A glutamate set between two leucines on a helix, with arginines close by, is the most distinctive residue of this site. It belongs to an ArnR1-like winged helix-turn-helix domain-containing protein from Candidatus Marsarchaeota group 2, and the binder is an antibody Fv. All structures and binding effects here come from calculation, not experiment.

Target, possibly one domain of the protein: MGVVGEEEGGAYLKFRVKRWCGGRMRDTVEVAAALVEACMKGEAAHSTLRRRVGLNHESFAVYVEACTAAGLIARTPNGRYSATQRGARFLELQRLREHHIREAETLTEALLHTLTGSGAGQPGGHWWGHADPEWR

Starting Fv: VH: QVQLQESGGGLVNLGGSMTLSCVASGFTFEYSDMSWVRQTPEKTLELVAAISLQGLLTYYPDTLKGRVTISRDNAKKTLYLQMSSLNFEDTALYYCARHDFYPFEDMYWGQGTTVTVSS VL: DIELTQSPPSLPVSLGDQVSISCRSSQSLKDYNGNSLFHWYLQKPGQSPKLVIYKASNLASGVPDRFSGSGSGTDFTLKISRVAAEDLGLYFCSQSHLIHMTFGSGTKLEIK

Backbone model:
Amino acid sequence: MGVVGEEEGGAYLKFRVKRWCGGRMRDTVEVAAALVEACMKGEAAHSTLRRRVGLNHESFAVYVEACTAAGLIARTPNGRYSATQRGARFLELQRLREHHIREAETLTEALLHTLTGSGAGQPGGHWWGHADPEWR
Amino acid sequence: QVQLQESGGGLVNLGGSMTLSCVASGFTFEYSDMSWVRQTPEKTLELVAAISLQGLLTYYPDTLKGRVTISRDNAKKTLYLQMSSLNFEDTALYYCARHDFYPFEDMYWGQGTTVTVSS
Amino acid sequence: DIELTQSPPSLPVSLGDQVSISCRSSQSLKDYNGNSLFHWYLQKPGQSPKLVIYKASNLASGVPDRFSGSGSGTDFTLKISRVAAEDLGLYFCSQSHLIHMTFGSGTKLEIK
């Protein structure tokens, strides 16, 4: 059983690594936390916040309404927005969550390396040669 | 089980400074808000300072602002209180207290460390 | 700041009496879920305060059902239906708003 170069094992490893390390869109919690964080530096105008968070007008309106209703930000008398103490708490929890997600991603990479990487040189079982890429 | 161990109390001079420490165990310290609450000789409970789980929020009563600092070291599971310009009204039993953001139930209190201000 | 007005300051009782302690907040203590962030503590001599009632009406673990709490928003009451010797001590009401806390002035429950 000869494996020539890194082509089949390398292709399989590249596909797995790219899938785990590829860019991803922010989830709802990450976007809400970004909105709160943008309000932490003091009162901010609607248009300034939208640019800071990087949302289109429709999405931004939804997040502002949701975060205001949840009490994470508050509309000031002059029509600007500020973060509340509840919002600051939300941001702290998201920062802690992000730390744990990053640790889990590192462990996932180590697990995949253990599963697919090898120092043993043992001719792989033939069932190693064809992995279904939809297994994700 | 939750354990909070305060230290650093004792006799301090009028106008002096103090640092109190609280070492925590038996819970995930970085998931808890923490505070210092003191009980005066008259048995009144007073919040001295509070700090959120990551330190983003701190609170000080107006009467203590400017001479009190709360801090935490989540890696060491330790809460700190620094006070300066001590006066006789600062004589009290100082409790370290845990605020649980989840579950809902309680503020857990340590045994306290006594601070006595004398001239 | 939220002020808590607790009364009475002292409650002399006989064992078996029914008693009530009142606490009024200067502001509503309801959170976004409608819970009142209001609590009752008992401090026995030589001990730290221990929770009796949380969120206005919920018994803390290990607290007997002769204790009850009522009220919402601004006006709160602790009741003990049949005072026992172990119920004697100093009672505090408290509010919690994130990391801010205030306490009532206390009610001493003691034998006549």

Numbering runs sequentially along each chain, with no antibody scheme applied. Binder residues are marked VH or VL, and unmarked residues belong to the target.

The first replacement is VH S52G, in CDR-H2. The starting Fv has no reliably modelled placement on the target, so the serine has no contacts to report. The change is predicted to strengthen binding. The Fv now docks with VH Gly52 just grazing Glu92. Since glycine adds so little contact, it probably helps by making room or by freeing the loop backbone. This design becomes the current lead.

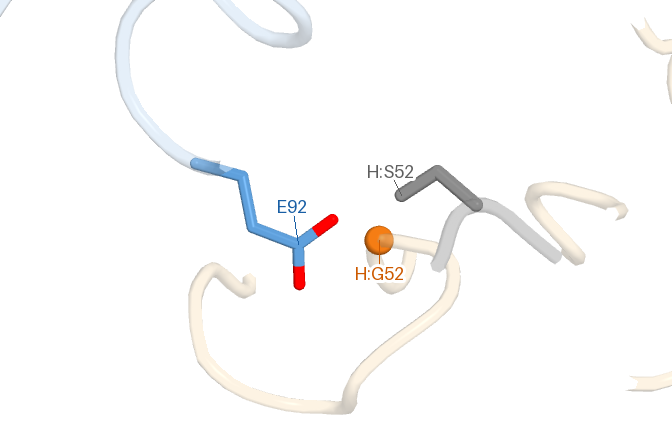
VH S52G beside Glu92, with the old side chain in gray, the new one in orange and target residues in blue. Here and below, any dashes link polar atoms that lie close in one sampled model; the description keeps to bonds found in a majority of the models.

Further along CDR-H2, VH L57V shortens a leucine that rests against Met40, Ala88, Leu91 and Glu92. Predicted affinity rises. VH Val57 lies against Leu91, Glu92 and Arg95, and its backbone hydrogen-bonds to Glu92. Elsewhere, VH Tyr59 reaches Met40, VL Ile99 meets Ala83, and VH Asp33 no longer sits near the like charge of Glu92. The smaller side chain may let the whole Fv seat more comfortably. The valine is carried forward.

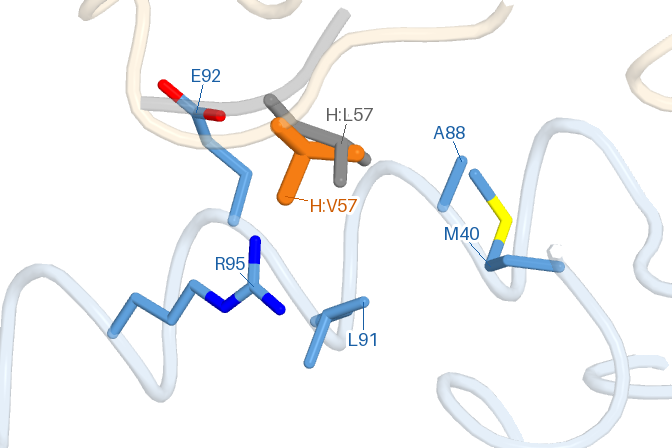
VH L57V with Met40, Ala88, Leu91, Glu92 and Arg95.

VH Q54K puts a positive charge where glutamine contributes a backbone hydrogen bond to Glu92. Predicted affinity is essentially unchanged. The lysine keeps that bond and leans on Leu96, but forms no salt bridge with the glutamate. The backbone seems to do the work in both cases, and the current lead keeps its glutamine.

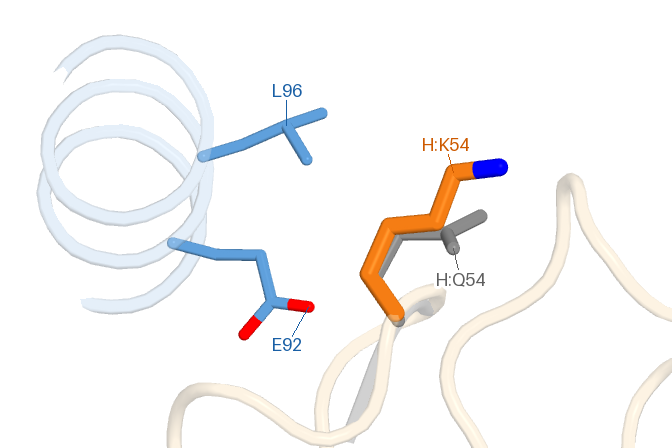
VH Q54K with Glu92 and Leu96.

VH G52R places a long, cationic side chain where glycine only brushes Glu92. This is predicted to weaken binding sharply. The Fv no longer has a dependable placement, so no new contacts can be assigned. Arginine might pair with glutamate in an open space, but here it probably cannot fit between loop and helix. The glycine stays.

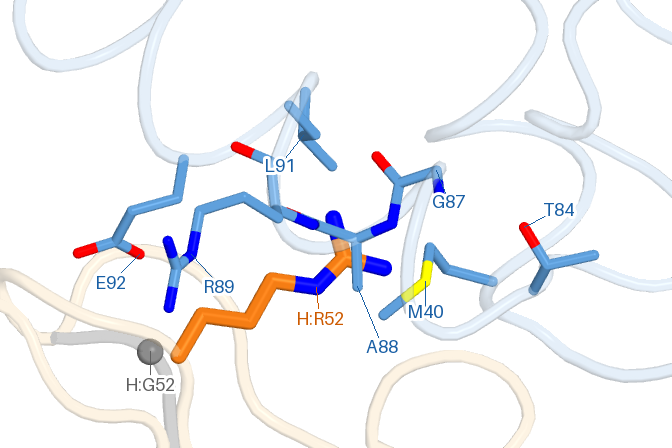
VH G52R laid onto the earlier design's pose, among target residues including Ala88, Arg89, Leu91 and Glu92.

The next design combines VH L53F/VL H97F. The leucine touches Arg89 and Glu92, while the histidine, in CDR-L3, makes a backbone-to-backbone hydrogen bond with Gln85. The pair is expected to enhance affinity. VH Phe53 retains the leucine's contacts, extends to Leu93 and Leu96, and adds a backbone hydrogen bond to Glu92. VL Phe97 keeps the Gln85 bond and settles against Ala74 and Thr84. Each ring covers more nonpolar surface, so either or both could explain the gain. Both enter the current lead.

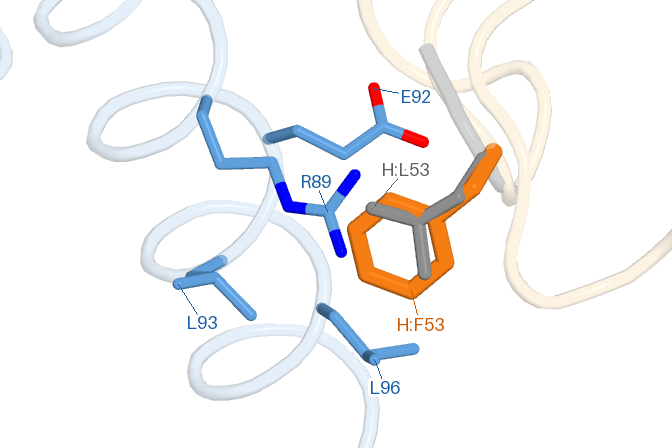
VH L53F with Arg89, Glu92, Leu93 and Leu96.

VH F53Y/VL L98T adds a hydroxyl to the ring spanning Arg89, Glu92, Leu93 and Leu96, and replaces a leucine that lies on Ser82 and Thr84 and bonds to Gln85 through its backbone. Predicted affinity falls. VH Tyr53 loses Leu96 and the backbone bond to Glu92, while VL Thr98 only skims the stretch from Ser82 to Gln85. Greater polarity may suit these spots poorly, though the two effects cannot be separated. Neither replacement is kept.

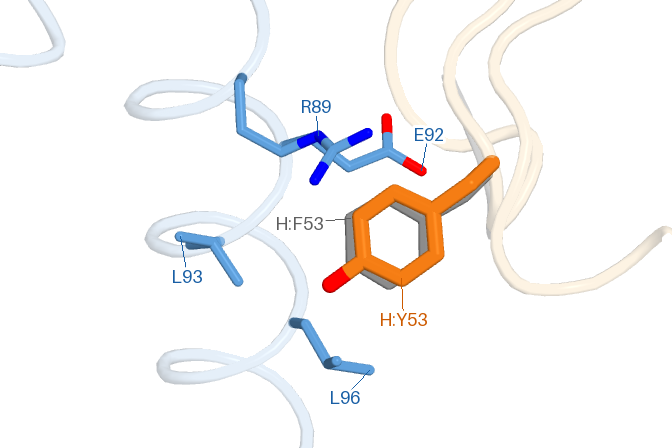
VH F53Y with Arg89, Glu92, Leu93 and Leu96.

VH V57G removes the side chain that contacts Leu91, Glu92 and Arg95. The replacement is expected to reduce affinity. Glycine preserves the backbone bond to Glu92 but none of the packing. Taken with the leucine result, this suggests that the position needs a compact hydrophobic group to fill the space without crowding it. Valine remains.

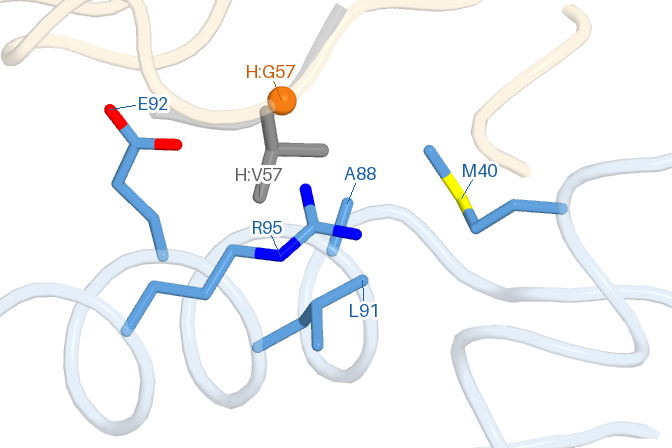
VH V57G with Met40, Ala88, Leu91, Glu92 and Arg95.

In CDR-L3, VL F97Y modifies the ring that rests on Ala74 and Thr84, at the residue whose backbone pairs with Gln85. Binding is predicted to stay about the same. Tyrosine reproduces these contacts, and its hydroxyl apparently neither helps nor interferes. The current lead retains phenylalanine.

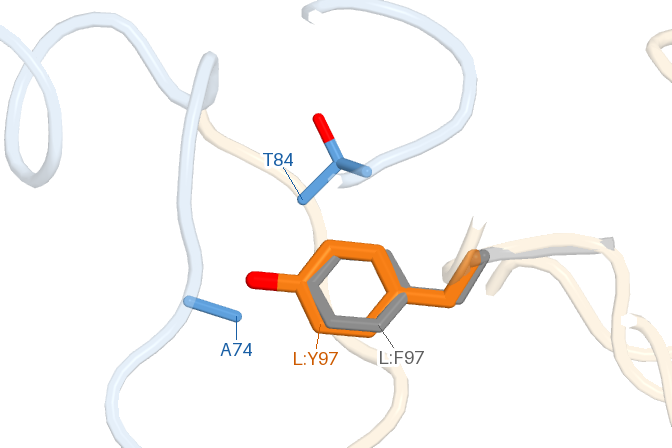
VL F97Y with Ala74 and Thr84.

VH L56Q/V57Y/Y59F alters three CDR-H2 residues together. VH Leu56 lies against Glu92, Arg95 and Leu96, with backbone bonds to Glu92 and Arg95. VH Val57 sits on Leu91, Glu92 and Arg95, and VH Tyr59 on Met40. Predicted affinity falls steeply. VH Gln56 gives up Leu96 and the bond to Arg95. VH Tyr57 leaves Leu91 and Arg95 and reaches Met40, while VH Phe59 has no lasting target contact. The backbone bonds to Glu92 survive, suggesting that they are insufficient without the surrounding packing. No single replacement can be blamed, and all are dropped.

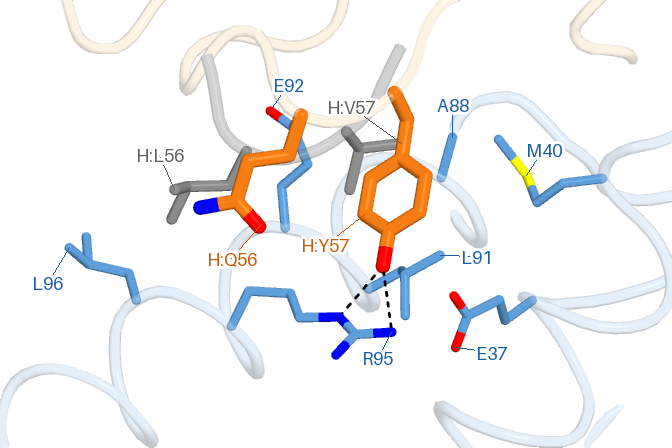
VH V57Y and VH L56Q with target residues including Met40, Leu91, Glu92, Arg95 and Leu96.

VH Y59K exchanges the ring lying on Met40 for a flexible, charged chain. It is predicted to weaken binding. The lysine hydrogen-bonds to the backbone of Met40, but the packing is gone. An exposed hydrogen bond competes with water and probably cannot repay the lost contact between ring and methionine. Tyrosine stays.

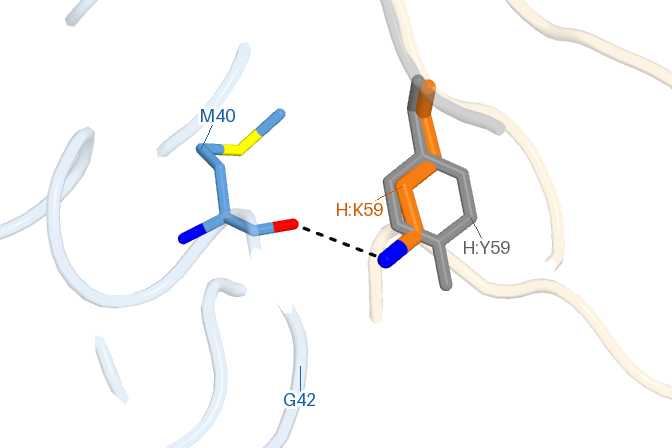
VH Y59K with Met40 and Gly42.

In CDR-L1, VL Y32A trims a tyrosine that both lies against Arg86 and hydrogen-bonds to it. Predicted affinity holds roughly steady. The alanine makes only glancing contact with Ala69, Ala70, Gly71 and Arg86. The tyrosine's interactions thus seem to bring little net benefit, for reasons the contacts leave unclear. The current lead is unchanged.

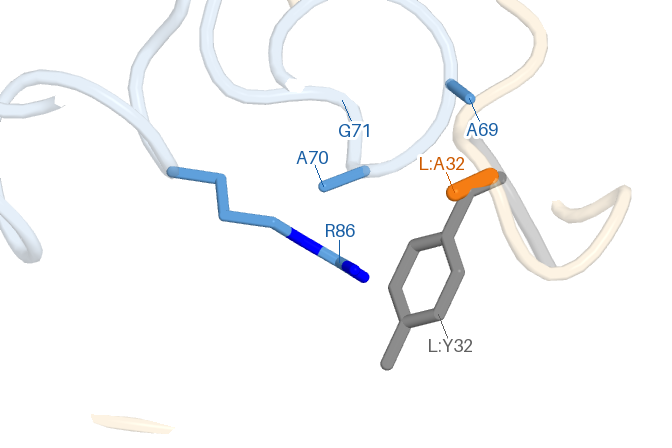
VL Y32A with Ala69, Ala70, Gly71 and Arg86.

VH F101M/VL Y32V/VL I99V spans three loops. The CDR-H3 phenylalanine touches Arg86 and Arg89, and the tyrosine engages Arg86. The isoleucine lies among Met40, Ala83 and Ala88, pairing its backbone with that of Ala83. The combination is predicted to strengthen binding. VH Met101 touches only Arg89, VL Val32 rests on Ala70, and VL Val99 keeps the isoleucine's contacts. A salt bridge also appears between VL Asp31 and Arg86. Removing the rings may free the arginine for this partner, although alanine at VL 32 alone brought no gain and no replacement can take sole credit. All three join the current lead.

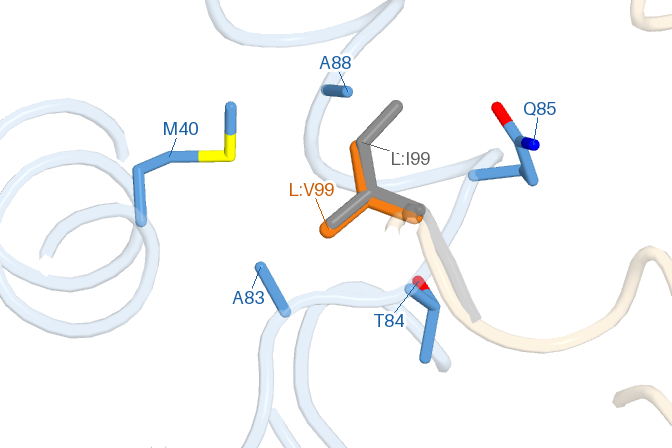
VL I99V with Met40, Ala83, Thr84, Gln85 and Ala88.

Next comes VH Q54I/VL S96R/VL F97Y. The glutamine bonds to Glu92 through its backbone and by now also touches Leu96. The serine grazes Gln85, and the phenylalanine sits on Ala74 and Thr84 while pairing with the Gln85 backbone. This design is expected to reduce affinity greatly. VH Ile54 contacts Glu92 and Arg95 without the backbone bond, VL Arg96 finds no stable partner, and VL Tyr97 merely brushes Arg86. VH Phe53 also loses its Glu92 bond, VH Leu56 leaves Leu96, and VL Val99 leaves Ala88. Because VL F97Y alone was tolerated in an earlier lead, the branched isoleucine or the bulky arginine more likely disturbs the fit. None is kept.

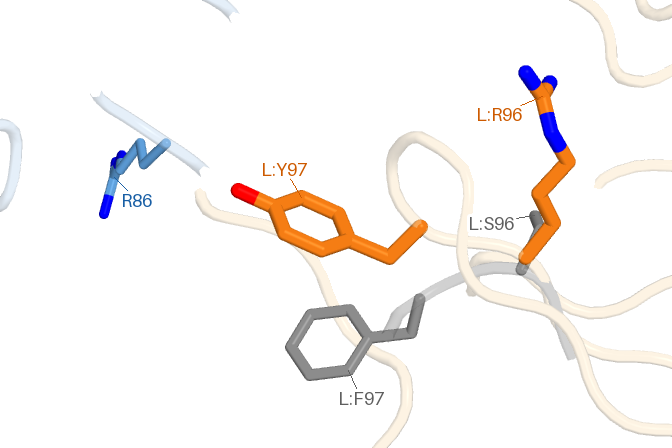
VL F97Y and VL S96R near Arg86, with the old binder laid onto the new pose.

VH G52S restores the original serine where glycine lightly touches Glu92. Predicted affinity falls. The serine presses against Glu92 and hydrogen-bonds to it, and VL Val32 gains contact with Arg86. However, VH Phe53 and VH Gly55 lose their backbone bonds to Glu92, and VH Phe53 leaves Leu93. Even a small side chain seems to displace the glutamate from the loop backbone, which agrees with the earlier results at this position. Glycine is retained.

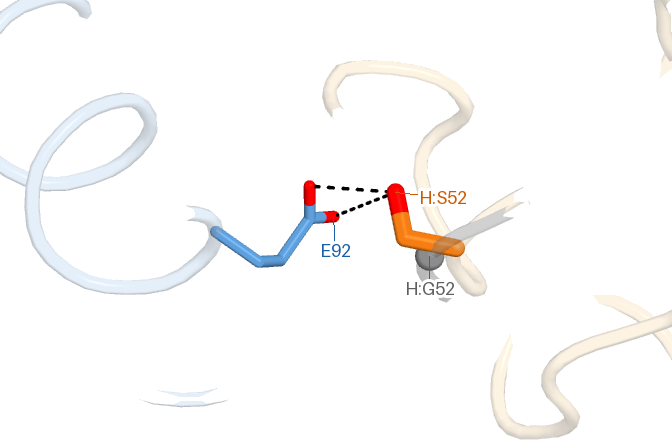
VH G52S with Glu92.

The best design overall carries VH S52G/L53F/L57V/F101M and VL Y32V/H97F/I99V. It is predicted to bind far better than the starting Fv, with moderate confidence in the modelled interface.

Final Fv: VH: QVQLQESGGGLVNLGGSMTLSCVASGFTFEYSDMSWVRQTPEKTLELVAAIGFQGLVTYYPDTLKGRVTISRDNAKKTLYLQMSSLNFEDTALYYCARHDMYPFEDMYWGQGTTVTVSS VL: DIELTQSPPSLPVSLGDQVSISCRSSQSLKDVNGNSLFHWYLQKPGQSPKLVIYKASNLASGVPDRFSGSGSGTDFTLKISRVAAEDLGLYFCSQSFLVHMTFGSGTKLEIK

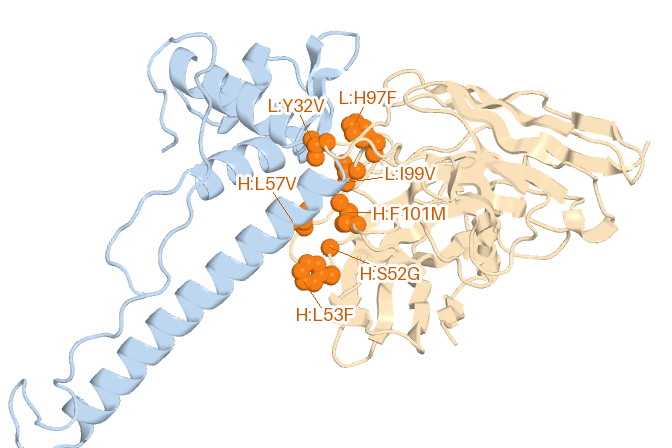
The final complex, with the target in pale blue, the binder in pale orange and side chains that differ from the start as orange spheres.

The predictions favor a binder that cradles Glu92 with the backbone of VH 53 to 57 and has glycine at VH 52. Around that cradle, they favor nonpolar cover for Leu91, Leu93 and Leu96, supplied by phenylalanine at VH 53, leucine at VH 56 and a compact valine at VH 57, with tyrosine at VH 59 on Met40. CDR-L3 provides a second anchor, pairing its backbone with Ala83 and Gln85 and presenting an aromatic ring at VL 97, leucine at VL 98 and a small aliphatic residue at VL 99. VH Asp33 and VL Asp31 meet Arg89 and Arg86 in salt bridges, though neither aspartate is tested directly.

The predictions disfavor a side chain at VH 52, an empty space at VH 57, and polar groups in place of the nonpolar packing. Added positive charge brings no predicted benefit in any design here, even beside Glu92.